# Design review: a minibinder for bacterial S-adenosylmethionine tRNA ribosyltransferase

This site on bacterial S-adenosylmethionine tRNA ribosyltransferase poses a mixed chemical problem. Its arginines are long, flexible and positively charged, while its glycine-rich loops expose backbone and offer little side chain to grip. Among them lie the nonpolar surfaces of proline, methionine and tryptophan.

Target sequence: MDGGARLEQAIGELLDLRRPGTTICPSEAARRVDPAEWRELMPAARAAAGRLAAAGQVEVTQGGVVVDVATARGPVRIRRPEG

Starting binder, 94 residues: LEELARAIKELLTEYGAEITFQEALRQVEDFEYYLPLGISAVDIVQSLMEMYKDDIKDKKTRKRVFKKILKLMEKFMGVEITPEDWAEVDKMYQ

Co-folded model of the target and the binder:
Amino acid sequence: MDGGARLEQAIGELLDLRRPGTTICPSEAARRVDPAEWRELMPAARAAAGRLAAAGQVEVTQGGVVVDVATARGPVRIRRPEG
Amino acid sequence: LEELARAIKELLTEYGAEITFQEALRQVEDFEYYLPLGISAVDIVQSLMEMYKDDIKDKKTRKRVFKKILKLMEKFMGVEITPEDWAEVDKMYQ
């Protein structure tokens, strides 16, 4: 729970620091946790975004369309739900 | 990677985006992460353009910038941009 919980926390912190309606990407969360080894954290960062999305705390998008990060390939954006 | 990051920073700044060299470098590092995974350059640049959509509001301008970034990736990373890729960008901005 420790590594994944840190990445979930990082996603929340980044979104809280940004203006409402902005987006972040998984690499920003990974860099916040470990800037030297962020690439190794990328699968965990994407999984953390997925858990937050399943809990209704974020949306993961590609091209502005909500996607399931578990099946999406390539870069995604992470945002707070607008509703 | 620094050469590409500098070029991207200069390009986006020319079209009104506020971006630092370090931010551009992080974007280029993301390109290097995704390309070996088989992710197309078009999909990679689409994500970058979404980040600056509010900075570059004109749709025709965003299309031009998109294509210029793809050309920079060809030049500095050796990425092949296929005719199908160019057509996909045109469809995105119709």

Structures and outcomes alike are computed, with each effect judged from a predicted interface and nothing measured in a laboratory.

The starting binder meets the target through its second and third helices and the loop between them. Each trial makes substitutions in the current lead, meaning the best binder so far.

## Trial 1: p.Asp30Glu + p.Glu50Tyr

Binder Asp30, in helix 2, hydrogen-bonds to target Ser27 and forms a salt bridge with target Arg31. Binder Glu50, in helix 3, hydrogen-bonds to the backbone of target Gly63. Adding these substitutions should make binding weaker, so the starting design stays.

Glu30 keeps the hydrogen bond but loses the salt bridge, while Tyr50 lies against target Gly63 and Gly64. The extra methylene at position 30 may misplace the carboxylate, although neither substitution is tested alone.

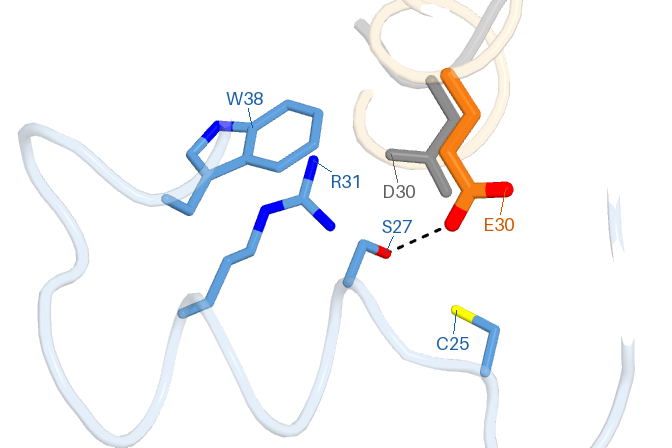
Binder p.Asp30Glu, with the old side chain gray, the new one orange, and target Cys25, Ser27, Arg31 and Trp38 blue. Dashes in these pictures mark polar contacts in a single prediction; the text follows the consensus of the predictions, so the two can differ.

## Trial 2: p.Tyr34Trp + p.Asp43Met

Binder Tyr34, in helix 2, hydrogen-bonds to target Arg46 and rests on target Gly74 and Pro75. Binder Asp43, in helix 3, only grazes that proline. Judged against the current lead, the pair confers improved predicted binding, and both are carried forward.

Trp34 gives up the hydrogen bond but reaches target Met42 while still covering the loop. Met43 makes only light contacts. The broader indole plausibly suits this nonpolar patch, though the methionine may share the credit.

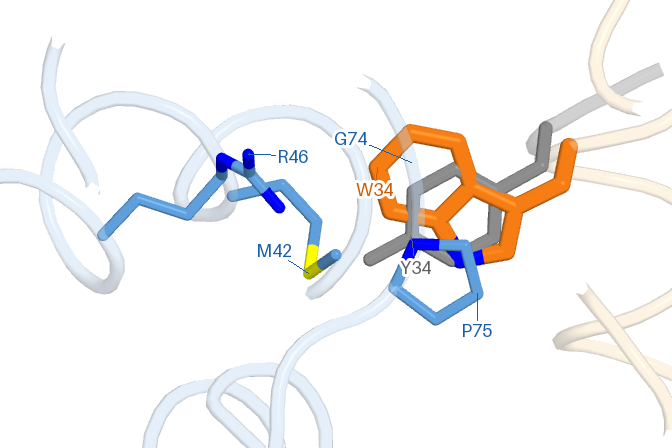
Binder p.Tyr34Trp with target Met42, Arg46, Gly74 and Pro75.

## Trial 3: p.Tyr33Trp + p.Glu50Trp + p.Asp55Glu

Binder Tyr33, in helix 2, sits against target Trp38, Arg39 and Met42. In helix 3, Glu50 now leans on target Arg77, and Asp55 pairs with target Arg19. With these substitutions introduced, predicted affinity falls, and none is kept.

Trp33 loses target Trp38, Trp50 moves to target Gly63 and Gly64, and Glu55 has no lasting partner. Binder Trp34 also leaves target Met42, and binder Leu37 loses its backbone hydrogen bond to target Arg73. Added bulk may unseat helix 2.

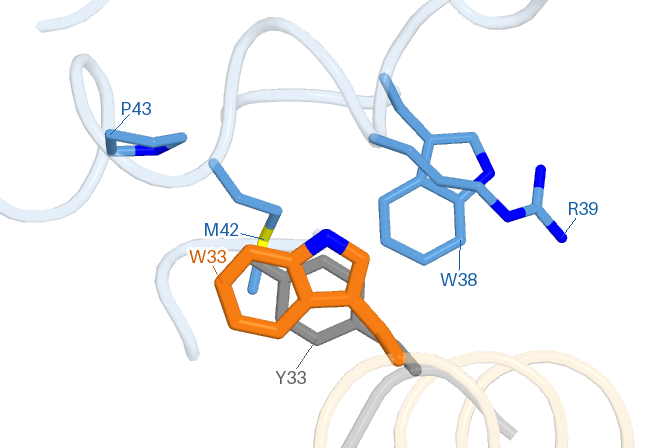
Binder p.Tyr33Trp with target Trp38, Arg39, Met42 and Pro43.

## Trial 4: p.Tyr33Glu + p.Met43Leu + p.Glu50Ser

Binder Tyr33 covers target Trp38, Arg39 and Met42, Met43 skims the target loops, and Glu50 touches target Arg77. The substituted binder is predicted to underperform the current lead by a wide margin and is dropped.

No reliable bound arrangement emerges, so there are no new contacts to interpret. Replacing a well-seated aromatic ring with a carboxylate is a plausible cause, but the substitutions cannot be separated.

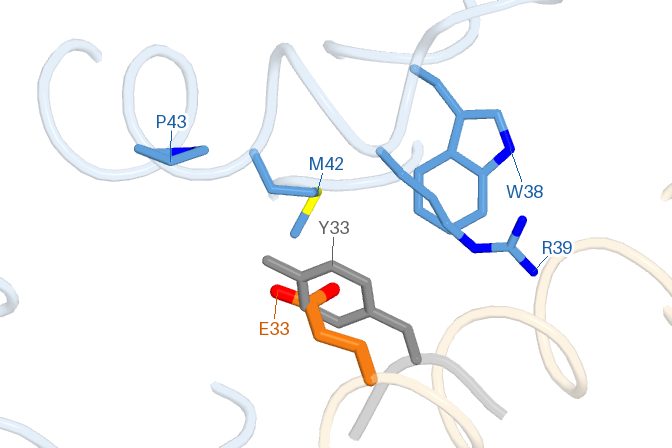
Binder p.Tyr33Glu with target Trp38, Arg39, Met42 and Pro43.

## Trial 5: p.Trp34Ser + p.Ile44Val

Binder Trp34 spans target Met42, Gly74 and Pro75, while Ile44, in helix 3, brushes the same proline. The pair is worth a look because it severely impairs modelled binding. Neither is retained.

Ser34 makes no persistent contact, although Val44 settles against target Pro75. The likely cost is the missing indole, whose surface a small polar side chain cannot replace.

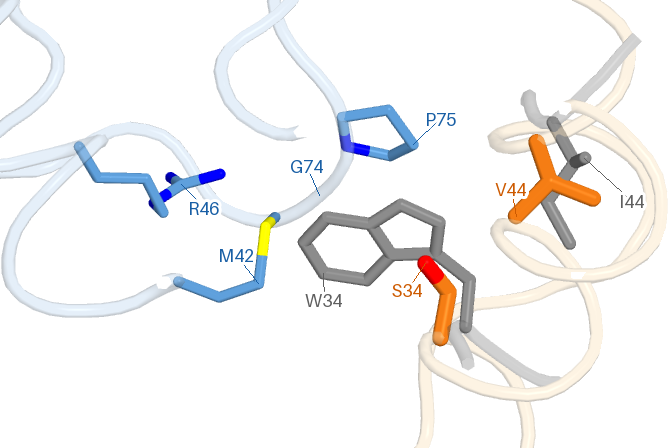
Binder p.Trp34Ser + p.Ile44Val with target Met42, Arg46, Gly74 and Pro75.

## Trial 6: p.Met51Ala

Binder Met51, in helix 3, lies against target Arg77. The substitution is predicted to render the binder more potent at binding, and it joins the current lead.

Ala51 only just reaches target Thr23 and Arg77, so no added packing explains the gain. Removing a long, flexible side chain may relieve crowding around the arginine.

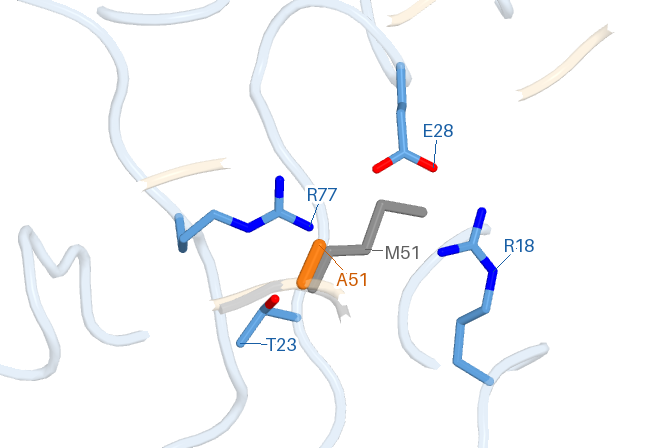
Binder p.Met51Ala with target Arg18, Thr23, Glu28 and Arg77.

## Trial 7: p.Glu29Phe + p.Trp34Thr

Binder Glu29, in helix 2, forms a salt bridge with target Arg31. Binder Trp34 now contacts target Met42, Arg46, Gly74 and Pro75. Adding these substitutions should make binding much weaker, and the current lead stands.

The binder can no longer be placed with confidence. It loses an acidic group and a broad aromatic surface together, and either loss could be responsible.

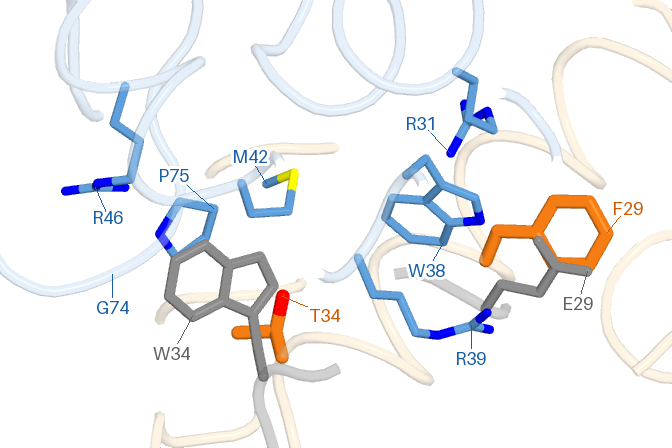
Binder p.Glu29Phe + p.Trp34Thr with target residues including Arg31, Met42, Arg46 and Pro75.

## Trial 8: p.Trp34Ile + p.Asp54Thr

Binder Trp34 stretches from target Met42 and Arg46 to Gly74 and Pro75. Binder Asp54, in helix 3, grazes target Gly21. Against the current lead, the pair confers diminished predicted binding and is set aside.

Ile34 retains only target Pro75, and Thr54 lightly touches target Arg19. Hydrophobicity alone seems insufficient at position 34, where a branched side chain lacks the reach of a ring, though Thr54 may also contribute.

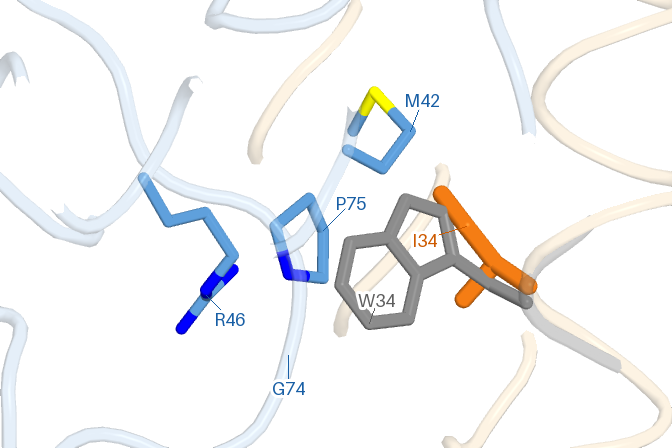
Binder p.Trp34Ile with target Met42, Arg46, Gly74 and Pro75.

## Trial 9: p.Glu23Lys

Binder Glu23, in helix 2, has no consistent target partner. With lysine introduced, computed affinity holds about steady, and the glutamate stays.

Lys23 comes near the similarly charged target Arg18. This peripheral position probably has enough water around it to soften the repulsion.

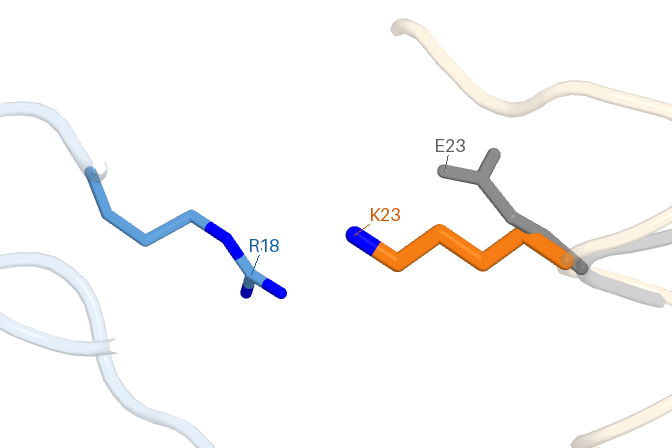
Binder p.Glu23Lys with target Arg18.

## Trial 10: p.Leu1Met + p.Arg26His + p.Ser47Asp

Binder Leu1, at the amino terminus, has no stable target contact. Arg26, in helix 2, lies against target Arg31 and makes a backbone hydrogen bond with it, bringing like charges close. Ser47, in helix 3, rests on target Pro75. The substituted binder is predicted to outbind the current lead by a large margin, and all three are carried forward.

Asp47 keeps the proline contact and adds packing and a salt bridge with target Arg77. His26 preserves its predecessor's contacts without the charge conflict, while Met1 remains unengaged. Better charge matching on both helices is the likely reason, with the individual shares unresolved.

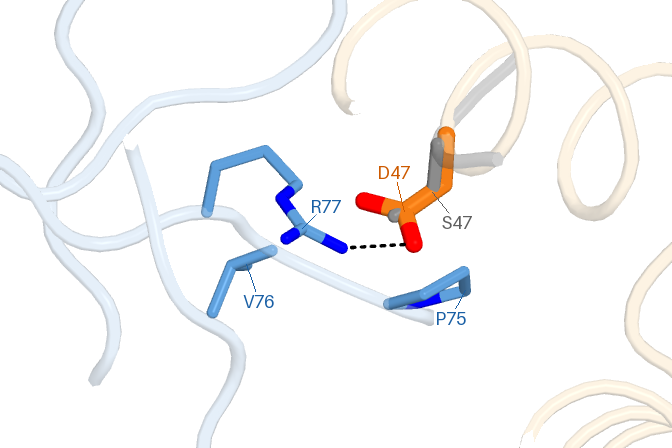
Binder p.Ser47Asp with target Pro75, Val76 and Arg77.

## Trial 11: p.Asp30Asn

Binder Asp30 hydrogen-bonds to target Ser27 and pairs its charge with target Arg31. The substitution merits attention because it hardly moves predicted binding. The current lead keeps aspartate.

Asn30 hydrogen-bonds to both partners. Since the amide is nearly the size of the acid, reach and hydrogen bonding appear to matter more here than formal charge.

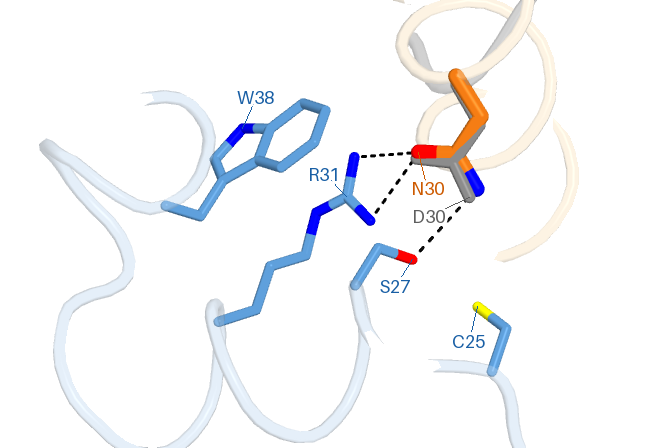
Binder p.Asp30Asn with target Cys25, Ser27, Arg31 and Trp38.

## Trial 12: p.Glu29Tyr + p.Ile39Lys

Binder Glu29 pairs with target Arg31, and Ile39, in the connecting loop, lies on target Arg73 and Gly74. These substitutions are expected to render the binder far less potent at binding, so both are discarded.

Tyr29 contacts target Arg31 and Trp38 without a salt bridge, and Lys39 puts positive charge beside target Arg73. The backbone hydrogen bonds of binder His26 and Leu37 disappear, and new contacts elsewhere do not compensate. Poorer charge matching at either position could explain the result.

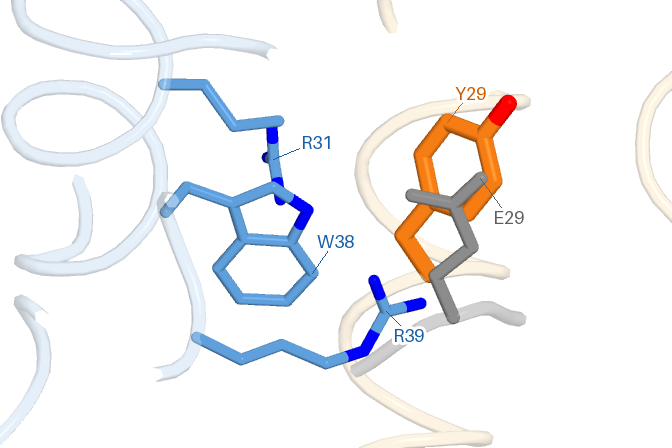
Binder p.Glu29Tyr with target Arg31, Trp38 and Arg39.

## Trial 13: p.Ile44Val

Binder Ile44 makes glancing contact with target Pro75. Putting valine here should make binding essentially no different, and isoleucine stays.

Val44 sits more fully against the proline, to no evident benefit. This suggests that p.Trp34Ser accounts for the large loss in trial 5, albeit in an earlier background.

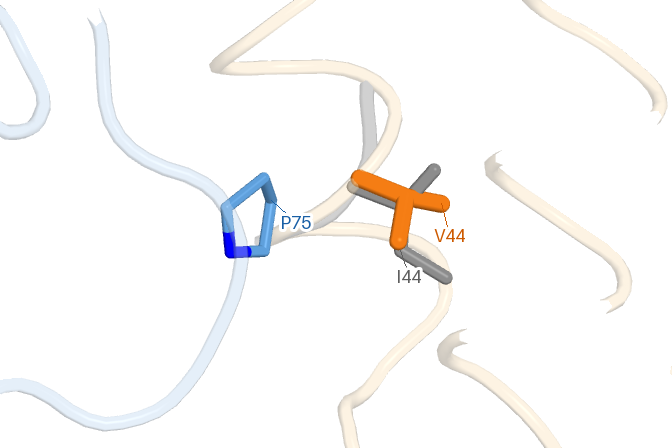
Binder p.Ile44Val with target Pro75.

## Trial 14: p.His26Ser + p.Asp47Met

Binder His26 meets target Arg31, while Asp47 touches target Pro75 and forms a salt bridge with target Arg77. Judged against the current lead, the pair confers greatly diminished predicted binding and is not kept.

Ser26 retains the histidine's contacts. Met47 still packs against both partners but cannot form the salt bridge, and binder Gln46 loses its contact with target Gly63. This points to the charge at position 47, without excluding an effect at 26.

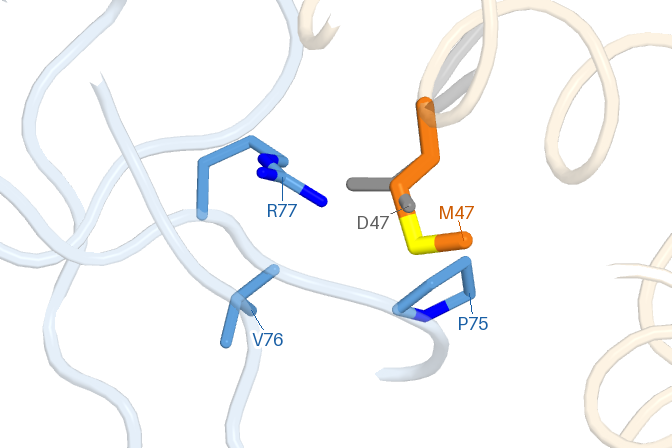
Binder p.Asp47Met with target Pro75, Val76 and Arg77.

## Trial 15: p.Asp30Glu + p.Leu37Pro + p.Glu50Lys

Binder Asp30 engages target Ser27 and Arg31. Binder Leu37, at the end of helix 2, makes a backbone hydrogen bond with target Arg73, and Glu50 rests on target Arg77. With these substitutions introduced, modelled affinity falls sharply, and the current lead is unchanged.

Glu30 again loses the salt bridge, Pro37 has no steady contact, and Lys50 shifts to target Gly63. Binder Trp34 also leaves target Met42. Proline may distort the helix end, compounding a poor fit at position 30.

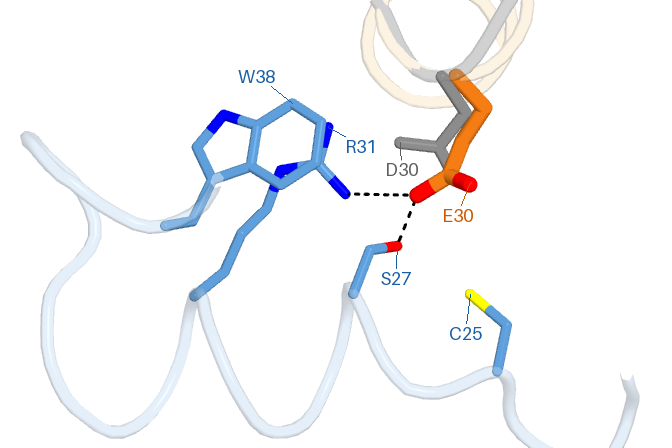
Binder p.Asp30Glu with target Cys25, Ser27, Arg31 and Trp38.

## Trial 16: p.Gly38Asp + p.Ile39Trp + p.Glu50Ala

In the binder's loop, Gly38 skims target Arg73, and Ile39 covers target Arg73 and Gly74. Binder Glu50 touches target Arg77. The substituted binder roughly matches the current lead in predicted binding and does not replace it.

Asp38 gains a backbone hydrogen bond with target Arg73, and Ala50 still meets target Arg77. Binder Trp39 spreads over target Arg46, Arg73, Gly74 and Pro75, while binder Trp34 trades target Met42, Arg46 and Gly74 for Cys25. The tryptophans may compete for one surface, so that gains and losses cancel.

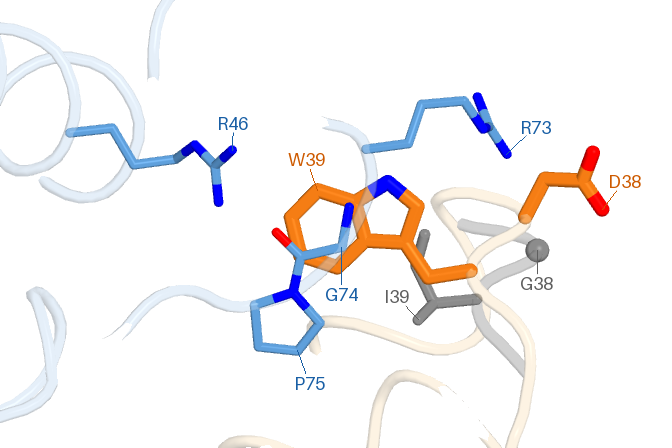
Binder p.Gly38Asp + p.Ile39Trp with target Arg46, Arg73, Gly74 and Pro75.

## Trial 17: p.Glu50Lys

Binder Glu50 lies against target Arg77 without forming a salt bridge. This charge reversal is notable because it leaves predicted binding about where it is. The glutamate stays.

Lys50 contacts target Gly63 instead, and binder Met43 settles on target Pro75. The lysine apparently has room to avoid the arginine, which implicates the other substitutions in trial 15.

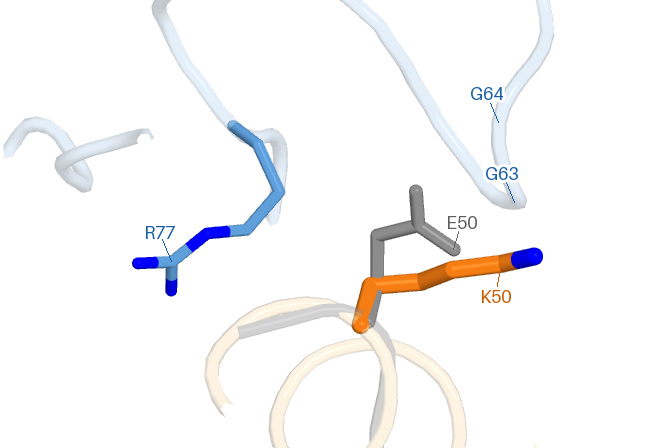
Binder p.Glu50Lys with target Gly63, Gly64 and Arg77.

## The resulting design and what the target wants

The best design comes from trial 10 and is predicted to bind far better than the start, with a confidently modelled interface. It carries p.Leu1Met + p.Arg26His + p.Tyr34Trp + p.Asp43Met + p.Ser47Asp + p.Met51Ala.

Final sequence: MEELARAIKELLTEYGAEITFQEALHQVEDFEYWLPLGISAVMIVQDLMEAYKDDIKDKKTRKRVFKKILKLMEKFMGVEITPEDWAEVDKMYQ

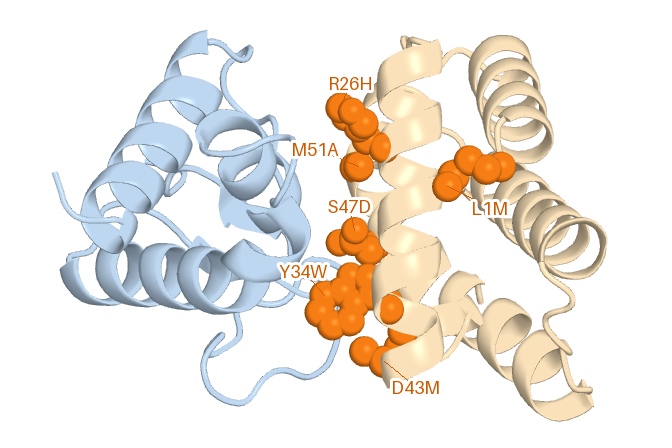
The final complex, with the target pale blue, the binder pale orange and side chains that differ from the start as orange spheres.

The predictions favor an aromatic center on binder helix 2, with Tyr33 against target Trp38, Arg39 and Met42, and binder Trp34 across target Met42, Arg46, Gly74 and Pro75. Around it they favor partners suited to arginine: binder Glu29 and a largely neutral His26 beside target Arg31, and binder Asp47 and a small Ala51 beside target Arg77. Position 30 accepts a short hydrogen-bonding side chain, aspartate or asparagine, while binder Leu37 and a nonpolar residue at 39 engage target Arg73. Binder positions 23, 44 and 50 tolerate the single substitutions tried.

The warnings rest on combined substitutions and are less certain. The predictions disfavor a small or branched residue at binder position 34, replacing Tyr33, lengthening Asp30, proline at 37, positive charge at 39, and removing the acids at 29 and 47.